The starting design was a 63-residue minibinder directed at Tim21, a subunit of the mitochondrial inner membrane import translocase, from rosids.

Target sequence: MFVAGYKIFNKALKRVQDDAQVRMRVGYPITGYGQESRNRAARQRIPNRIWHDEEGVEHVEVNFYIRGPHGAGKVFAEMFNDQADKQWKYTYLIVQIQAPSQAQLILESYLPSYNAAN

Starting binder: SEAEKAKVRRYLVNYRAFTERRLRAAQEEARRNGASSDVVSDIRVFQLVLALINDKIREVDAN

In silico complex, binder last:
């Protein structure tokens, strides 16, 4: 895992752990892990993807599992490094609750739009 | 401005094309090798992301 990928994982996990709807579905505390494996080191490896858009902006995608006392799910996060302030912002943060019942929650969505205050 | 609008639209269209390629790859994986739980999850999330992108493109085109 590169430093950027782990940073994005930590940000996304914290946001998910603090979300009331996720807590309601899976309980608290919530743990995050990268893979289903009996090997603890393998479970902590977080799959990630790094790419640059046409403007040269860095995007980092991380996917990971979560588990709480009452349920489990999968998290899909993508962030970009905003060139204006060099801060990481979400493109999206989506949680698929897989247990106890299926749901798909959009925690963050920061796709650009055009609203020039007409 | 029209320049800002065009820039946003271009970003969204490119991101849509990128996400569509990933969706197609996941659907092909499901057809060739079976729909594992992770592949099904990928298909669902890419479909949701495409819906979000298309909503934003409609907003741009409406302004």
């Amino acid at each position: 895992m590169f430093v950027a990928g782990y940073k994005i994982f930590n940000k996304a996990l914290k946001r998910v752990q603090d979300d009331a709807q996720v807590r309601m579905r899976v309980g608290y505390p919530i743990t995050g892990y990268g893979q289903e494996s009996r090997n603890r080191a393998a479970r902590q490896r977080i799959p990630n993807r790094i790419w640059h858009d046409e403007e040269g902006v860095e995007h980092v995608e991380v996917n990971f599992y979560i588990r709480g006392p009452h349920g489990a799910g999968k998290v899909f996060a993508e962030m970009f490094n905003d060139q204006a302030d060099k801060q990481w912002k979400y493109t999206y943060l989506i949680v698929q609750i897989q247990a106890p019942s299926q749901a798909q929650l959009i925690l963050e969505s920061y796709l650009p739009s055009y609203n020039a205050a007409n | 401005s029209e320049a800002e609008k065009a820039k946003v639209r271009r970003y969204l269209v490119n991101y849509r094309a990128f996400t569509e390629r990933r969706l197609r790859a996941a659907q092909e994986e499901a057809r060739r090798n079976g729909a594992s739980s992770d592949v099904v999850s990928d298909i669902r999330v890419f479909q949701l992301v495409l819906a979000l992108i298309n909503d934003k493109i409609r907003e741009v085109d409406a302004n």

Its two helices lay across the target's strands and adjoining loops. The first ran from the target's Pro112–Tyr114 loop to Trp51 and Arg49, and the second returned over the target's Lys74, Phe76, Ile94 and Ile106 toward Leu111. All structures and binding effects were computed from a model's assessment of the interface, and none was measured.

## Mutant 1: Glu59Leu

Glu59, in the second helix, grazed the target's Ser113. With leucine there, predicted binding was weaker. Leu59 found no lasting partner, so a polar residue may suit this edge better, though the contacts explained little.

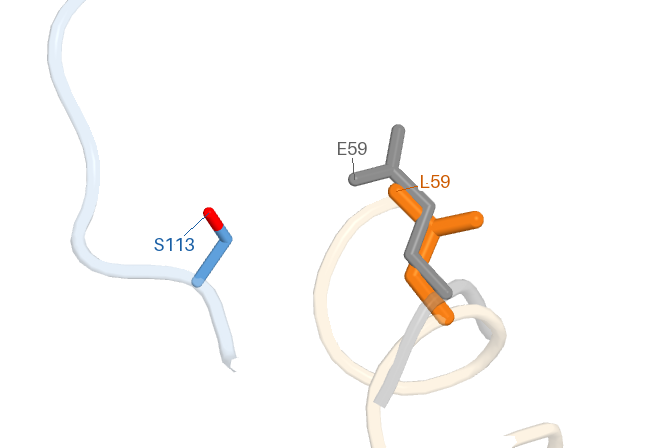
Glu59Leu beside the target's Ser113, with the old side chain gray, the new one orange and target residues blue. Dashes in these pictures mark polar contacts in a single prediction; a bond that most other predictions lack is treated as absent in the text.

## Mutant 2: Leu12Ile, Val60Ala, Asn63Asp

Leu12 rested on the target's Pro112, while Val60 brushed its Tyr114 and Asn63 lay against that ring. The combination gave a large predicted loss. Ile12 hardly reached the proline, Ala60 and Asp63 disengaged, and the binder's Ser1 lost its backbone hydrogen bond to Tyr114, suggesting a loosened hold on this loop.

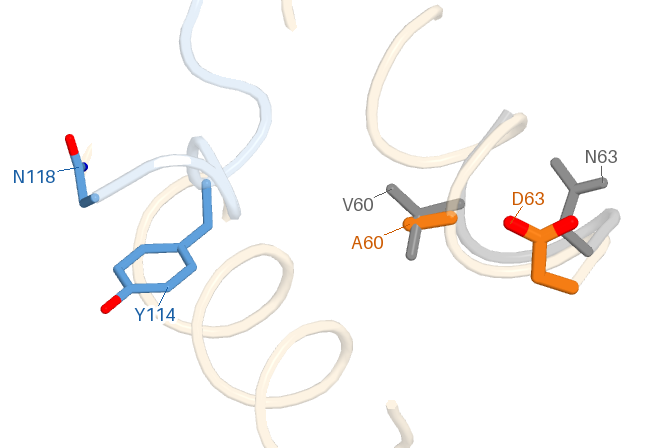
Asn63Asp and Val60Ala with the target's Tyr114 and Asn118.

## Mutant 3: Arg22Glu

Arg22, in the first helix, formed a salt bridge with the target's Glu61 but sat near its positively charged Arg49. Reversing the charge was expected to hurt badly. Glu22 paired with Arg49 and now faced a like charge in Glu61, so the original pairing appeared to be the more valuable.

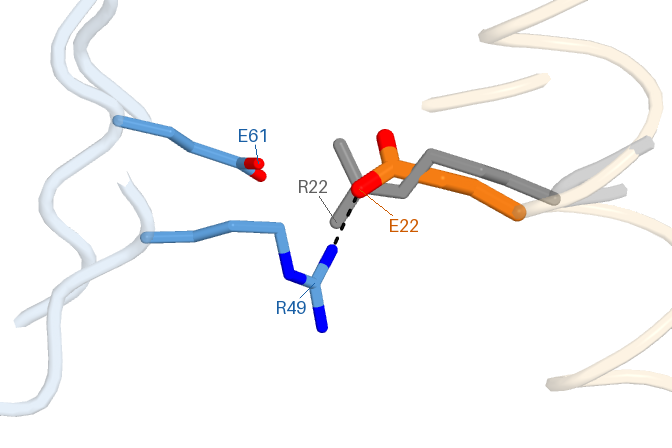
Arg22Glu with the target's Arg49 and Glu61.

## Mutant 4: Asp38His, Leu48Val, Leu52Ala

In the second helix, Asp38 hydrogen-bonded to the target's Tyr65 and paired with its Lys74. Leu48 covered the target's Ile94, Gln104 and Ile106, and Leu52 also met Ile106. This mutant was predicted to bind far worse and could not be placed reliably. Losing a salt bridge and hydrophobic bulk together was a plausible cause.

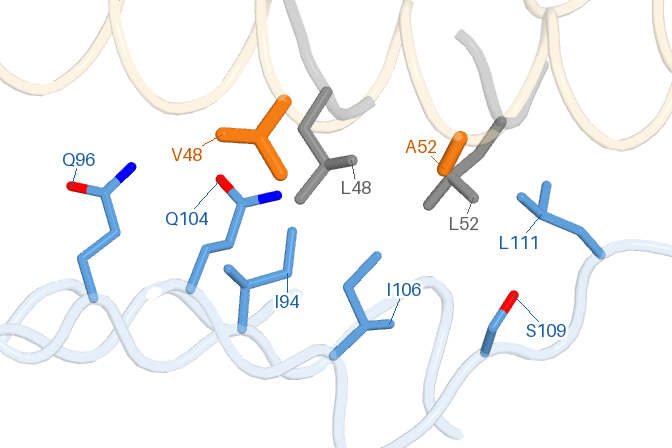
Leu48Val and Leu52Ala near the target's Ile94, Gln104, Ile106 and Leu111.

## Mutant 5: Asn63Gln

The binder's last residue, Asn63, lay against the target's Tyr114. Lengthening it left predicted binding essentially unchanged, and the lead was retained. Gln63 kept that contact and added a hydrogen bond to the backbone of the target's Ala116, perhaps worth little at a flexible chain end.

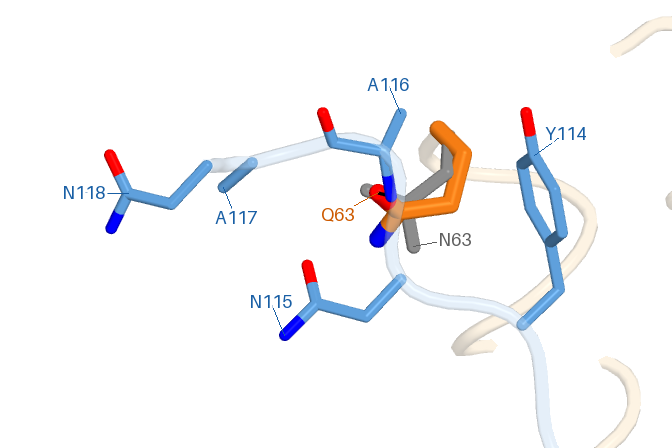
Asn63Gln alongside the target's Tyr114 to Asn118.

## Mutant 6: Leu48Ala

Leu48 spanned the target's Ile94, Gln104 and Ile106. Trimming it was expected neither to help nor to hurt, and the replacement was not kept. Ala48 only skimmed Ile94 and Gln104, so the leucine's bulk seemed dispensable when its neighbors were intact.

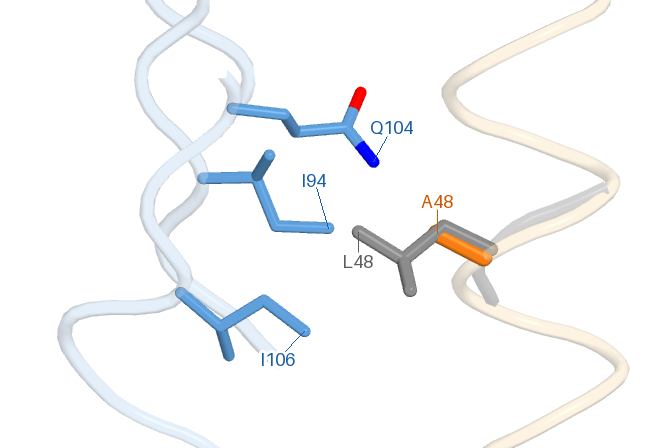
Leu48Ala facing the target's Ile94, Gln104 and Ile106.

## Mutant 7: Arg10Val, Asp38Ile, Val45Ile

Arg10 formed salt bridges with the target's Glu54 and Glu55, Asp38 bound its Tyr65 and Lys74, and Val45 sat on its Phe76 and Ile94. The predicted loss was severe, and no dependable binding arrangement emerged. Removing charge pairs from both helices may have been responsible, but no replacement was isolated.

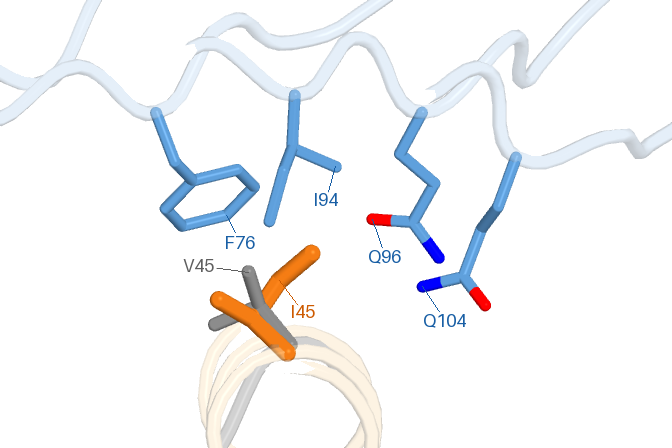
Val45Ile near the target's Phe76, Ile94, Gln96 and Gln104.

## Mutant 8: Glu4Asp

Glu4, early in the first helix, made glancing contact with the target's Tyr114. The shorter acid was predicted to bind about as well and was not adopted. Asp4 sat more fully against the ring, but either acid apparently served at this rim position.

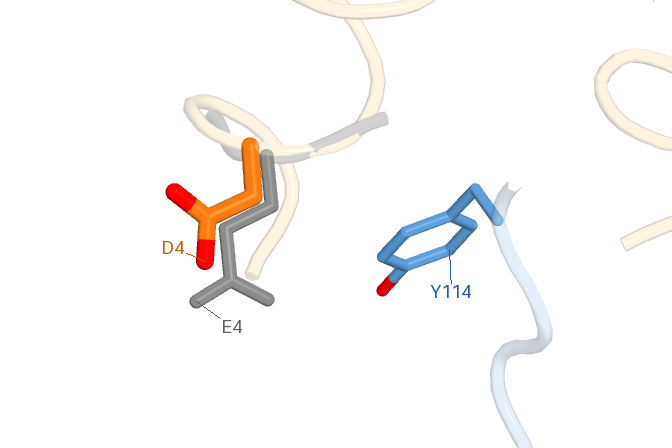
Glu4Asp next to the target's Tyr114.

## Mutant 9: Phe18Tyr

Phe18, in the first helix, lay against the target's Arg49 and Trp51. Adding a hydroxyl was predicted to stabilize the complex, and this mutant became the current lead. Tyr18 kept the ring contact with Trp51 and hydrogen-bonded to the target's Arg49, Trp51 and Glu61. Able to both donate and accept hydrogen bonds, the hydroxyl probably satisfied polar groups that phenylalanine could not.

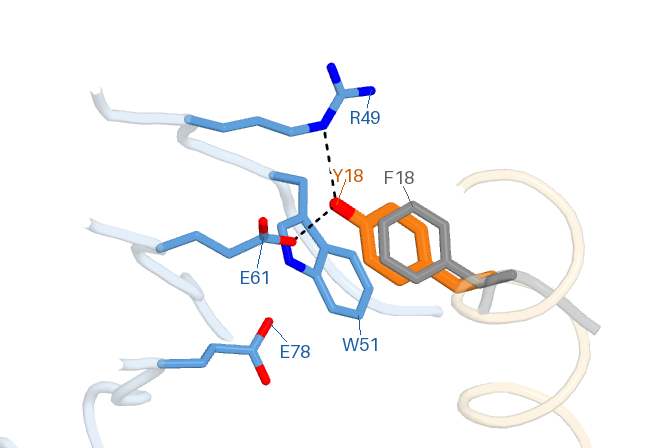
Phe18Tyr among the target's Arg49, Trp51, Glu61 and Glu78.

## Mutant 10: Tyr11Trp, Leu12Lys, Asn14Val

Tyr11 and Leu12 both touched the target's Pro112, and Asn14 met its Glu54. Predicted binding was much weaker than for the current lead. Val14 reached the target's Trp51 and Asp53, but Trp11 and Lys12 held nothing consistently, and the binder's Ser1, Lys5 and Val8 lost loop contacts. Disrupted hydrophobic cover around the proline was a likely contributor.

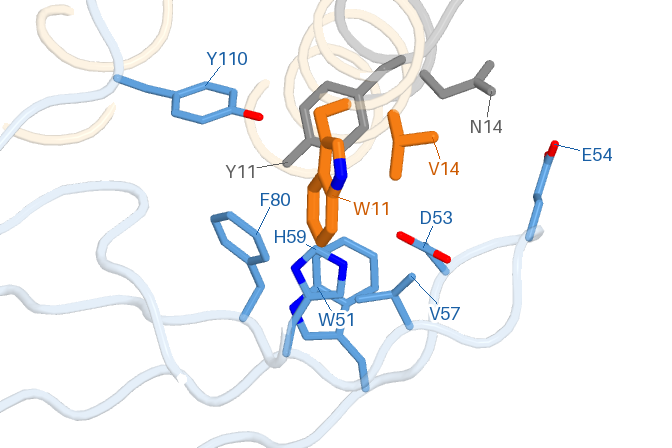
Tyr11Trp and Asn14Val near the target's Trp51, Asp53, Glu54 and His59.

## Mutant 11: Ser41Ala, Val45Leu, Asn63Gln

Ser41 hydrogen-bonded to the target's Gln96 through both backbone and side chain, Val45 contacted its Phe76 and Ile94, and Asn63 its Tyr114. Together the replacements gave a predicted gain and were carried forward as the current lead. Ala41 kept the backbone bond, Leu45 met the same hydrophobic pair, and Gln63 again bonded to the target's Ala116. Since Asn63Gln alone had been neutral, the benefit may have come from leucine's fuller fit or from both second-helix residues favoring a helix, although neither was tested separately.

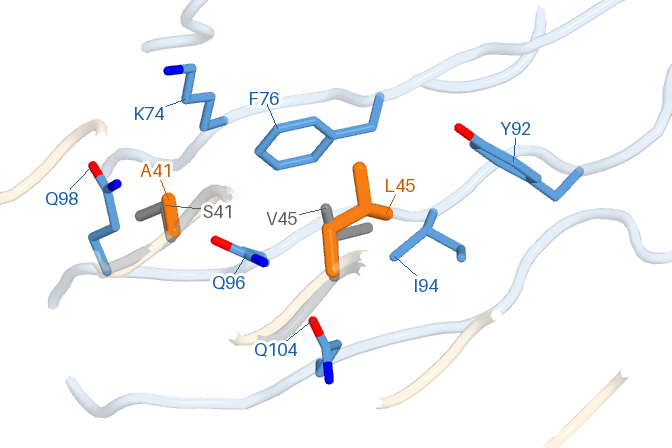
Val45Leu and Ser41Ala with the target's Phe76, Ile94 and Gln96.

## Mutant 12: Tyr11Asp, Arg22Tyr, Lys56Ala

Tyr11 contacted the target's Pro112, Arg22 its Arg49 and Glu61, and Lys56 its Leu111. The set was predicted to destabilize the complex greatly, leaving the binder's position uncertain. Loss of the Glu61 salt bridge fitted the Arg22Glu result, but the other replacements could also have mattered.

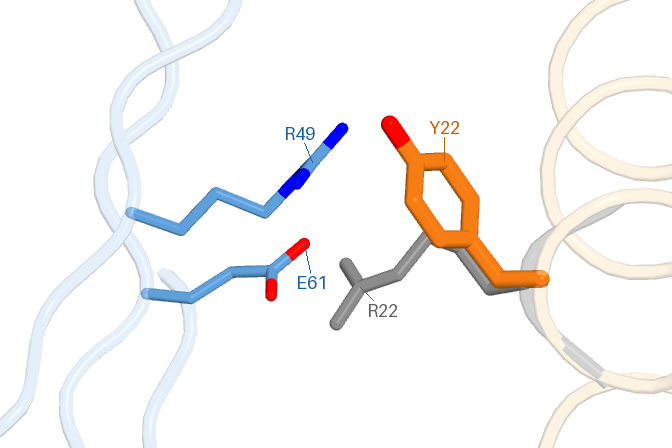
Arg22Tyr, laid onto the earlier design's pose, with the target's Arg49 and Glu61.

## Mutant 13: Lys5Met, Ala41Gly, Asp42Arg

Lys5 leaned on the target's Tyr114, Ala41 bonded to its Gln96, and Asp42 grazed its Phe76. These replacements were expected to hurt. Each new residue kept its predecessor's contact, but the binder's Asp38 and Gln63 lost hydrogen bonds to the target's Tyr65 and Ala116. Glycine may have loosened the helix, or arginine may have been unwelcome near the target's Lys74.

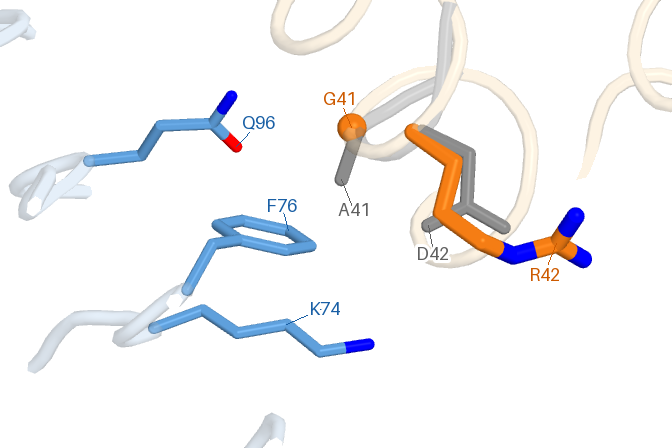
Ala41Gly and Asp42Arg with the target's Lys74, Phe76 and Gln96.

## Mutant 14: Lys5Phe, Tyr15Asp, Leu52Met

Lys5 touched the target's Tyr114 and Leu52 its Ile106. Tyr15 nestled among the target's Trp51, Glu78, Thr91 and Leu111, hydrogen-bonding to Glu78. A large predicted loss followed. Met52 broadened its contacts, but Phe5 disengaged and Asp15 put a negative charge beside Glu78. Trading a well-enclosed ring for repulsion was the likeliest cause, though it was not isolated.

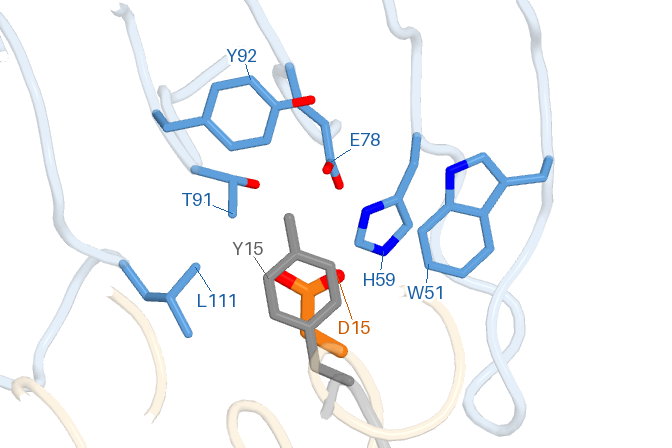
Tyr15Asp surrounded by the target's Trp51, Glu78, Thr91 and Leu111.

## Mutant 15: Lys5Gln, Asn14His, Asp38Ser

Lys5 met the target's Tyr114, Asn14 its Glu54, and Asp38 its Tyr65 and Lys74. This mutant was predicted to bind much worse. His14 hydrogen-bonded to Glu54, but Gln5 and Ser38 retained only faint contacts, and the binder's Leu12 and Gln63 left the target's loop. Both ends of the interface seemed to have loosened.

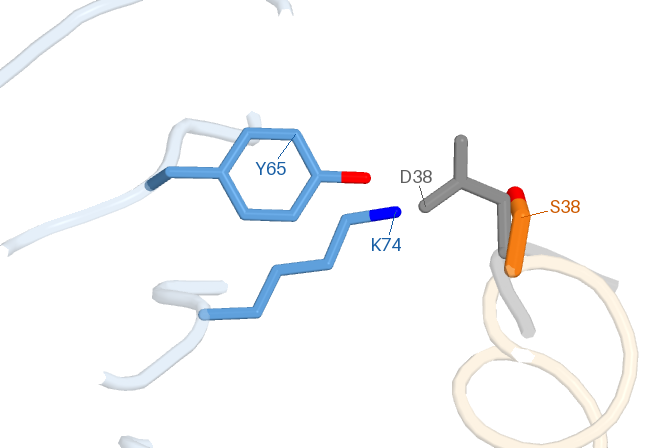
Asp38Ser opposite the target's Tyr65 and Lys74.

## Mutant 16: Lys56Arg

Lys56, in the second helix, lay along the target's Leu111. Arginine made no clear difference to predicted binding, so the current lead stood. Arg56 hydrogen-bonded to the backbone of the target's Leu111 and Pro112 and reached Ser113, but these bonds may merely have replaced bonds to water.

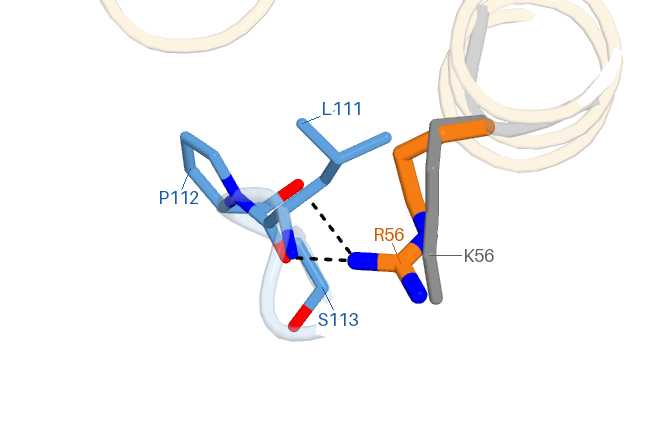
Lys56Arg with the target's Leu111, Pro112 and Ser113.

## Mutant 17: Leu52Val

Leu52 reached from the second helix to the target's Ile106. Shortening it was predicted to destabilize the complex. Val52 touched the target's Leu111 instead, and the binder's Ile53 lost its own contact there. Valine was probably too short for Ile106, and its branching also suits a helix less well.

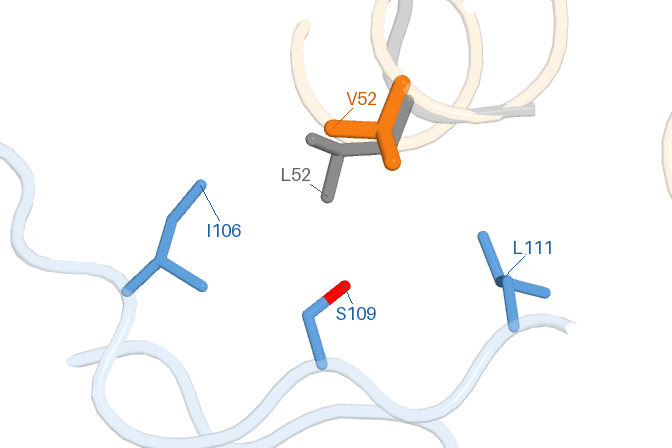
Leu52Val near the target's Ile106, Ser109 and Leu111.

## Mutant 18: Ala41His, Leu45Gln, Gln63Ile

Ala41 bonded to the target's Gln96, Leu45 covered its Phe76 and Ile94, and Gln63 engaged its Tyr114 and Ala116. Predicted binding was far weaker, with no trustworthy placement of the binder. A polar amide on the hydrophobic patch, or crowding by histidine, could have accounted for this.

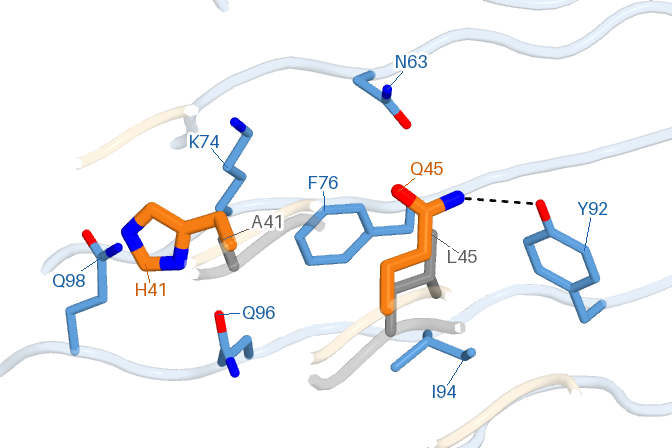
Leu45Gln and Ala41His near the target's Phe76, Ile94 and Gln96.

## The resulting design

Mutant 11 was the best design, carrying Phe18Tyr, Ser41Ala, Val45Leu and Asn63Gln. It was predicted to bind better than the start, with a confidently modelled interface.

Final binder: SEAEKAKVRRYLVNYRAYTERRLRAAQEEARRNGASSDVVADIRLFQLVLALINDKIREVDAQ

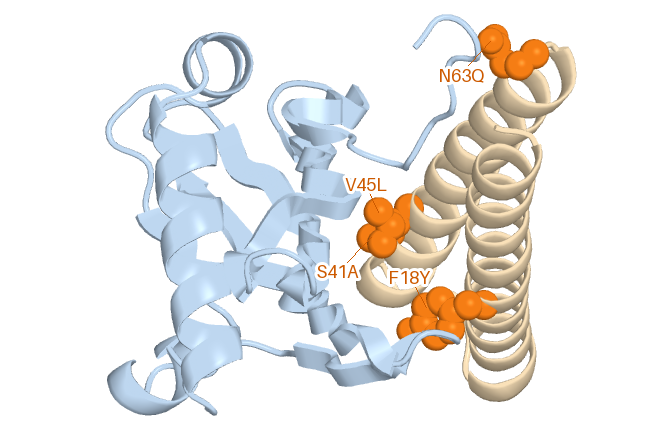
The whole final complex, with the target pale blue, the binder pale orange and side chains that differ from the start as orange spheres.

## What the predictions favored

Single replacements gave the clearest guidance. The predictions favored tyrosine at binder position 18 for the target's Arg49, Trp51 and Glu61, arginine at 22 to pair with Glu61, and leucine's reach at 52 for the target's Ile106.

Evidence from combined replacements was less direct. It favored the binder's Tyr15 beside the target's Glu78, Tyr11 and Leu12 over the target's Pro112, an acid at 38 for the target's Lys74, and alanine at 41 with leucine at 45 near the target's Phe76 and Ile94. Binder position 48 tolerated alanine, and extra loop contacts from 4, 56 or 63 alone brought no predicted gain.

The predictions argued against acids facing the target's Glu61 or Glu78, polar side chains on its hydrophobic patches, and, at binder positions 52 and 59, valine and leucine respectively.